Nanobody mutations against a Stenotrophomonas HNH domain-containing protein

The surface this nanobody covered was a patchwork of loops and short helical stretches on an HNH domain-containing protein from Stenotrophomonas, with leucine, proline and phenylalanine side chains lying among charged residues and exposed backbone. All the structures and binding changes here came from a computer model assessing predicted interfaces, and none was measured.

Target sequence: MSTKTLKTLRTHSFHAQQGRCYYCSSPMWLCSPDELGLRPRSAALFRCTAEHLLARQDGGKDVADNVVAACHLCNLRRHKRPTPAPSPDAYRVRVQQRMAKGTWRPALSKVAAHKGFHALS

Starting nanobody: DVQLVESGGGLVQPGGSLRLSCAASGRTSSILIMGWFRQAPGKAREFVVAINWMGETYDAVSLEGRFTISRDNAKNTVYLQINSLRPEDTAVYYCASVTRFSSSSVRSEERYDYWGQGTLVTVSS

Structure prediction before any mutation:
């Protein structure tokens, strides 16, 4: 499978997903963080990546049924260990639970959401 | 759909300040970005400033930081604070929002899918 094919699968999934991450539903950018008005410090987390539902290390292939669009953060965290990645469904539930609690994204997002910690109404 | 209603425009003296408001209603949970544009008489509409769902802001470099956007999430309202007003700031100011995907820049007016009616700011000479 060529690199061009994987980029095509990612971009197709991005459009099918209305530009939102398969796991956390956050907006993603394709070409430039400017698409989302993101400052450079926060931009990397929201970059659209090709996410293998069955990881390549576990035999997953670069085919449409196995590739979705996921933000860099979700992709990175799902595949950070050498053991088999958690199932897509289990991971999605965990990510969404952590997003609801405000504990999924790094401190930058948390700090931005809780500026003046007790000022949030 | 999203509806946007601007308010706060009026006549001000040079050097003065003014705060514009834009109240959003409808599918406000779909809003990714809120922004302000302006159109001076005889000129193309130009980008002023925007704020994304994370609270990060984007401004037009040429306006030298005199324009500040802020947001009150409880009221679904964004504000445009305009300081050190000059006669060339006379324009109709438009609020706009982004709810859908596009690869267009947030500084580009085609990125925005909902627009308010505009509010006139006149800076007397």
């Amino acid at each position: 499978m060529s690199t061009k094919t994987l980029k095509t699968l990612r971009t197709h999934s991005f459009h099918a997903q209305q530009g939102r991450c398969y796991y956390c539903s956050s907006p993603m950018w394709l070409c430039s963080p400017d698409e989302l008005g993101l400052r450079p410090r926060s931009a990397a987390l929201f970059r659209c990546t090709a996410e293998h539902l069955l990881a390549r290390q576990d035999g997953g292939k670069d085919v449409a049924d196995n590739v979705v669009a996921a933000c860099h953060l979700c992709n990175l965290r799902r595949h950070k260990r050498p053991t088999p990645a958690p199932s897509p469904d289990a991971y999605r539930v965990r990510v969404q639970q952590r997003m609801a609690k405000g504990t999924w994204r790094p401190a930058l997002s948390k700090v931005a959401a809780h500026k003046g910690f007790h000022a949030l109404s | 759909d999203v509806q946007l209603v601007e308010s706060g425009g009026g006549l001000v003296q040079p050097g003065g300040s003014l705060r514009l408001s834009c109240a959003a209603s409808g599918r406000t949970s779909s809003i990714l970005i809120m922004g302000w544009f302006r159109q001076a008489p005889g000129k193309a509409r130009e980008f002023v400033v925007a704020i994304n769902w994370m609270g990060e802001t984007y401004d037009a470099v040429s306006l030298e930081g005199r324009f500040t956007i802020s947001r009150d999430n409880a009221k679904n309202t964004v504000y445009l604070q305009i300081n050190s007003l000059r006669p060339e700031d006379t324009a109709v100011y438009y609020c706009a929002s982004v709810t859908r995907f596009s690869s267009s820049s947030v500084r580009s007016e085609e990125r925005y899918d909902y627009w308010g009616q505009g509010t006139l700011v006149t800076v007397s000479s």

Residues are numbered sequentially along each chain, without an antibody numbering scheme, and mutations always refer to the binder. Each mutant was compared with the parent sequence, meaning the best design up to that point.

1. S30→D + N52→T. Binder S30 in CDR1 had no regular contact with the target, while N52 in CDR2 hydrogen-bonded to the backbone of target L36 and G37. Under these mutations, predicted binding was worse, and the starting sequence remained the parent. D30 only grazed target R20, and T52 lay against target L38 without the hydrogen bonds. The binder moved, gaining some contacts but losing those of its I33 and V106 with target L36. Threonine may have been too short to reach the backbone as asparagine did, though the aspartate could also have contributed.

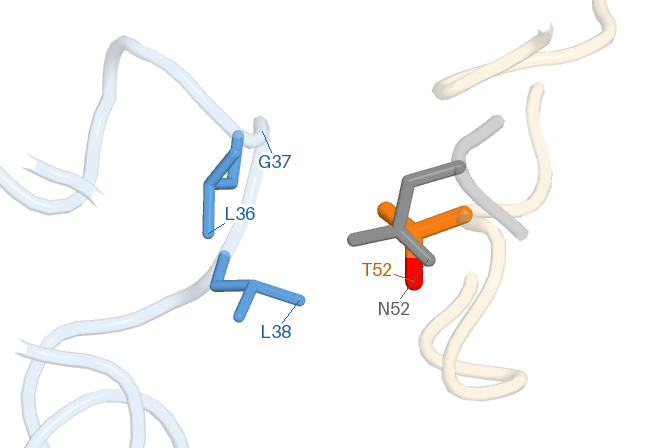
N52→T beside target L36, G37 and L38, with the old side chain in gray, the new one in orange and target residues in blue. Each close-up shows one of several predicted models, with close polar atoms joined by dashes; the discussion ignores those that don't recur across predictions.

2. W53→F + M54→F + Y58→D. In CDR2, W53 rested on target P27, L36, L38 and F46, and M54 touched only F46. Binder Y58 lay along target G37 and L38, hydrogen-bonding to D34 and the L38 backbone. The model suggested that this mutant bound more strongly, and it became the parent. In the adjusted pose, F53 kept only target P27, while F54 spread across target L36, L38, F46, R105 and L108. D58 made no lasting contact, and binder V106 lost its hold on the target. A plausible reading is that the smaller ring at 53 let a phenylalanine at 54 settle into the largely hydrophobic patch, but no mutation was tested alone.

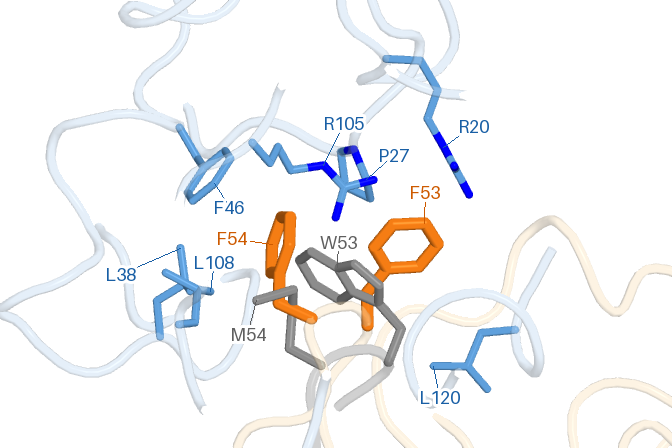
M54→F and W53→F, with target residues including P27, L38, F46, R105 and L108.

3. I31→M + M34→W + F53→M. Binder I31 and M34 in CDR1 were not regular contacts, and F53 sat against target P27. The mutant was predicted to be far less able to bind, and it was dropped. The model could not place it reliably, so there were no new contacts to interpret. Position 34 usually points into a nanobody's core, where tryptophan might distort CDR1. Losing the aromatic ring against the target proline was another possible cause.

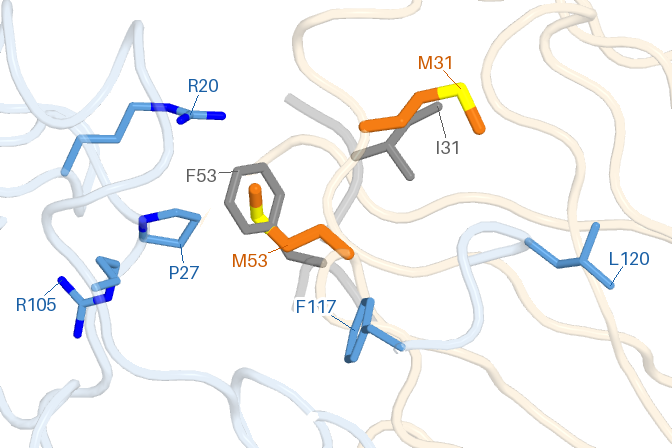
F53→M and I31→M, shown with target R20, P27, R105, F117 and L120.

4. T28→F + R111→D. T28 in CDR1 had no consistent target partner, whereas R111 in CDR3 lay against target E35 and hydrogen-bonded to its backbone. Swapped into the parent sequence, the pair severely impaired predicted binding and was not kept. No dependable complex emerged. Aspartate could not donate arginine's hydrogen bond and would bring negative charge toward target D34 and E35, which made it the likelier culprit, although T28→F was not ruled out.

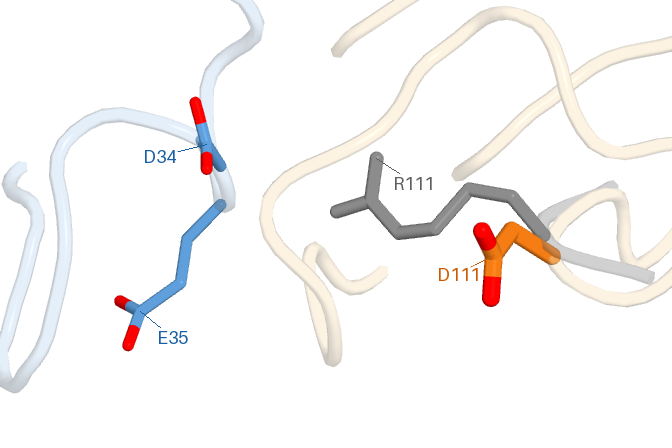
R111→D near target D34 and E35, with the mutant overlaid on the parent's pose.

5. E56→Y + F101→G. Binder E56 in CDR2 formed a salt bridge with target R39, hydrogen-bonded to the R39 backbone and to S42, and touched L108. F101 in CDR3 covered target F14, G19 and L36. The computed effect on binding was strongly unfavorable, so the parent stayed. The binder reoriented, with Y56 meeting target L38, the S109 backbone and residues from A112 to A119, while G101 merely brushed target E35. Binder T57 also lost its backbone hydrogen bond to target R39. The new contacts apparently could not make up for losing a charged anchor and an aromatic contact together.

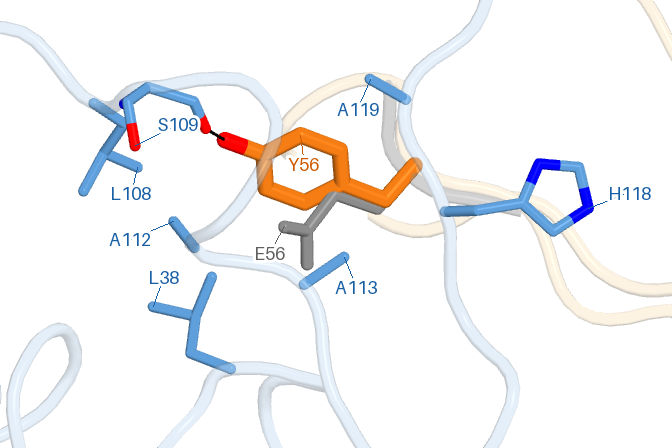
E56→Y with target L38, L108, S109, A112, A113, H118 and A119, the old binder overlaid on the new pose.

6. V98→A + V106→E. Both sat in CDR3, where V98 had no persistent target contact and V106 only skimmed target D34 and G37. With these mutations, binding was predicted to be better, and the mutant became the parent. A98 still made no regular contact, and E106 just grazed target G37. As the pose changed, binder F101 traded target G19 and L36 for H15, L30 and E35. The mutated residues' own contacts did not explain the gain, which may have come from a change in loop shape.

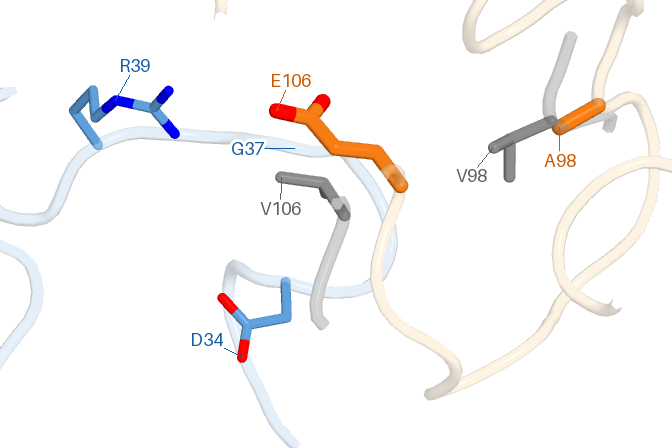
V106→E and V98→A, shown with target D34, G37 and R39.

7. F54→H + F101→Y. Binder F54 lay among target L36, L38, F46 and L108, and F101 against target F14, H15, L30 and E35. This mutant appeared in the model to bind less strongly than the parent and was set aside. H54 kept those neighbors except L36, while Y101 contacted target F14, G19 and L36 and hydrogen-bonded to the G19 and M28 backbone. The binder moved, bringing its F53 onto the hydrophobic patch and taking its I33 off target L36. Burying a polar histidine among leucines may have cost more than the hydrogen bonds returned, but the two effects were not separated.

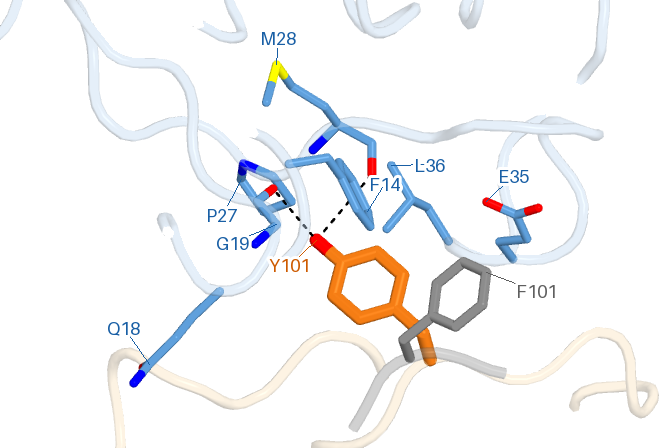
F101→Y with target F14, Q18, G19, P27, M28, E35 and L36.

8. F53→W + F54→M + F101→P. This restored the starting residues at 53 and 54, where the phenylalanines touched target P27 and the patch around F46, respectively. It also removed the ring beside target F14. The mutant was expected to be much less able to bind, and the parent was retained. In the altered pose, W53 reached target P27, L38, F46 and R105, but M54 lacked the L36 contact and P101 touched only F14. Binder I33 also left target L36, although S102 gained a backbone hydrogen bond with target E35. Proline probably covered too little surface or constrained CDR3, and the reversions may have added to the loss.

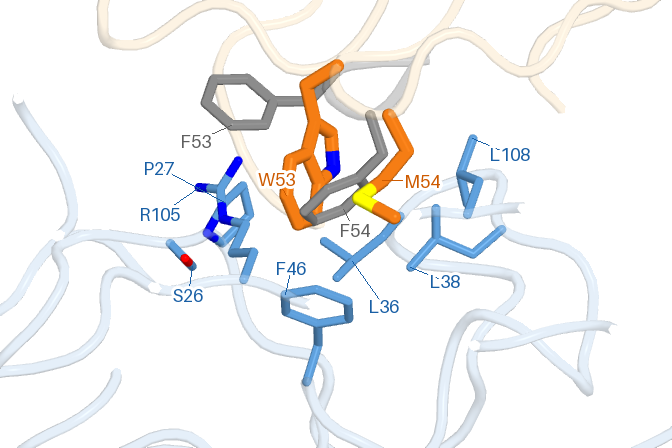
F54→M and F53→W with target S26, P27, L36, L38, F46, R105 and L108.

9. D58→Q + F101→H. Binder D58 had no regular target partner, and F101 still met target F14, H15, L30 and E35. Introduced into the parent sequence, these mutations left predicted binding about the same and were not carried forward. Q58 remained uninvolved, while H101 kept target F14 and E35 and added a hydrogen bond to the M28 backbone. Position 101 seemed to tolerate a polar ring, perhaps because the hydrogen bond offset the lost hydrophobic contact.

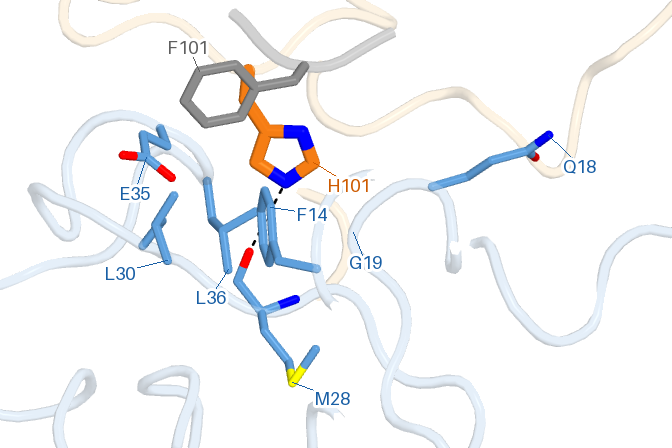
F101→H with target F14, Q18, G19, M28, L30, E35 and L36.

10. I33→N + R107→H. I33 in CDR1 leaned on target L36, and R107 in CDR3 made no sustained contact. For predicted binding, the combination was very unfavorable and was discarded. The model found no trustworthy arrangement of the two proteins. Asparagine would be a poor partner for the target leucine, which could account for this, though R107 might have supported its own loop.

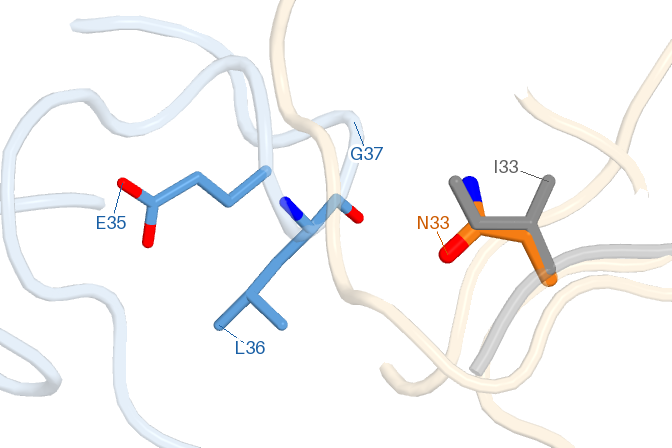
I33→N near target E35, L36 and G37, with the mutant overlaid on the parent's pose.

11. L32→Y + S102→T. L32 in CDR1 touched both target P27 and L36, while S102 in CDR3 made only glancing contact with target E35. Under this pair, computed binding was far worse, and the parent was unchanged. The mutant's position on the target was too uncertain to read. Tyrosine may have been too bulky for the leucine's place, or branched threonine may have disturbed the CDR3 backbone.

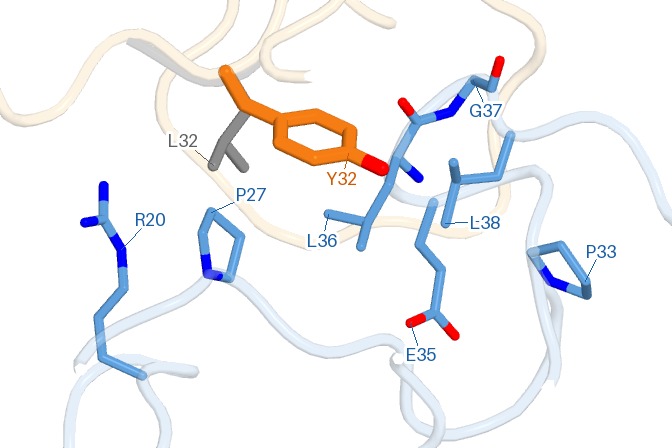
L32→Y near target P27, L36 and neighboring residues, with the mutant overlaid on the parent's pose.

12. F53→L + S102→P. Binder F53 rested on target P27, and S102 was just within reach of target E35. The prediction was that this mutant bound much less strongly, so it was rejected. Again the model gave no credible binding geometry. As in mutant 3, an aromatic ring at 53 had been removed, and such rings often stack well on proline. However, proline at 102 would also have restricted the loop and removed a backbone NH.

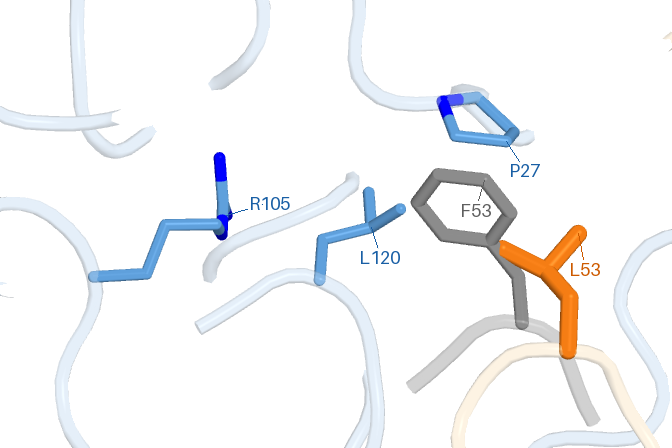
F53→L with target P27, R105 and L120.

13. S103→G + E106→V. These CDR3 residues only brushed the target, S103 at target E35 and E106 at target G37, and the second mutation restored the starting valine. The mutant was predicted to be better able to bind and became the parent. G103 and V106 themselves only grazed target D34 and G37, respectively. The binder resettled, with its F53 adding target S26 and its F101 exchanging target H15, L30 and E35 for G19 and P27. Glycine may have let the loop adopt a better shape. Since both V106→E and its reversal appeared in improved mutants, neither residue was clearly preferred there.

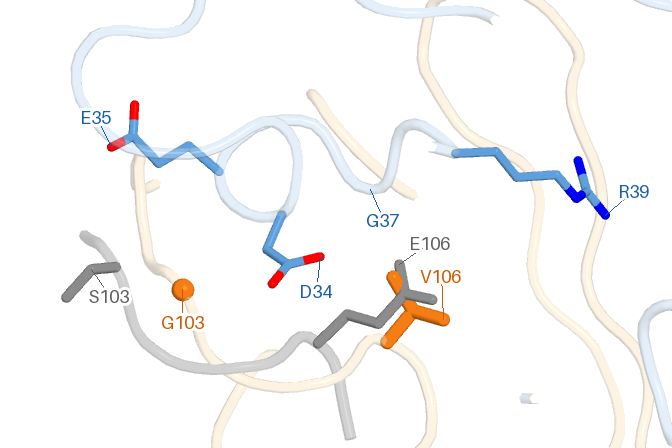
S103→G and E106→V with target D34, E35, G37 and R39.

14. S102→D + S104→T. In the new parent, binder S102 shared a backbone-to-backbone hydrogen bond with target E35, and S104 lightly touched target D34. Placed in that sequence, the mutations sharply reduced predicted binding and were not adopted. D102 lost the hydrogen bond and only skimmed target D34 and E35, while T104 stayed marginal. Binder F53 also lost target S26, and F54 lost target R105. Repulsion between the new aspartate and the acidic target pair was a reasonable explanation, though the threonine may have played a part.

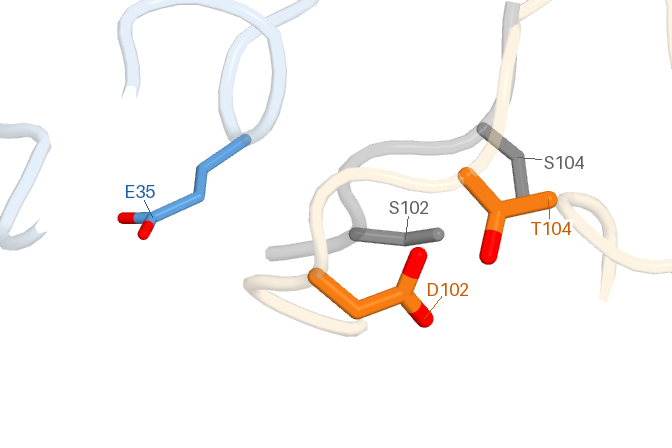
S102→D and S104→T beside target E35.

15. L32→V + N52→F + E56→M. Binder L32 bridged target P27 and L36, N52 hydrogen-bonded to the target G37 backbone, and E56 held target R39 and S42. The modelled effect on binding was heavily unfavorable, and the parent stood. No reliable complex was obtained. Valine shortened a hydrophobic contact residue, while phenylalanine and methionine could not reproduce the polar bonds, so any of the three could have been responsible.

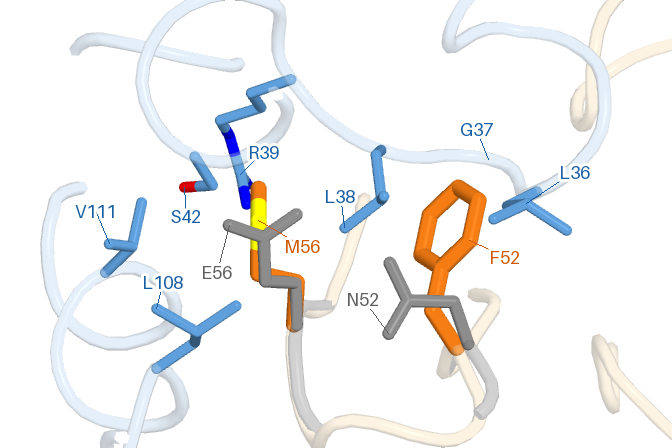
E56→M and N52→F with target residues including L36, G37, L38, R39 and S42, the mutant overlaid on the parent's pose.

The best design overall was mutant 13, which carried W53→F + M54→F + Y58→D + V98→A + S103→G relative to the start. It was predicted to bind far better than the starting nanobody, and the model was confident in its interface.

Final nanobody: DVQLVESGGGLVQPGGSLRLSCAASGRTSSILIMGWFRQAPGKAREFVVAINFFGETDDAVSLEGRFTISRDNAKNTVYLQINSLRPEDTAVYYCASATRFSGSSVRSEERYDYWGQGTLVTVSS

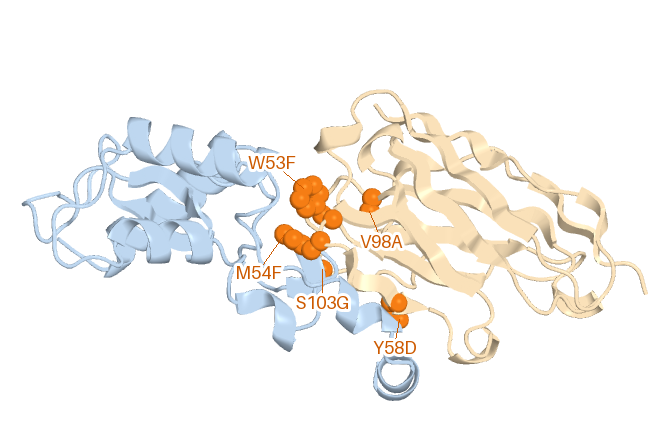
The whole final complex, with the target in pale blue, the binder in pale orange and side chains that differ from the start as orange spheres.

So what did this target want from a binder? Mutations always came in groups, so the individual preferences are inferences. The predictions favored a hydrophobic center, with binder F54 over target L36, L38, F46 and L108, F53 against target S26 and P27, and aliphatic L32 and I33 meeting target L36. Position 101 suited a ring against target F14, with phenylalanine retained and histidine apparently tolerated.

Around that center, the predictions favored specific polar partners: binder N52 for the target G37 backbone, acidic E56 for target R39 and S42, and R111 for the target E35 backbone. The binder's own backbone at S29, T57 and S102 bonded to target R20, R39 and E35, respectively. Serine at 102 and glycine at 103 fitted the best design, while positions 58 and 106 appeared more forgiving.

The predictions argued against negative charge at binder 102 or 111, beside target D34 and E35, and against polar residues at 33 or 54. Mutants also fared poorly when they resized L32, removed the ring at 53 or 101, or replaced N52 or E56.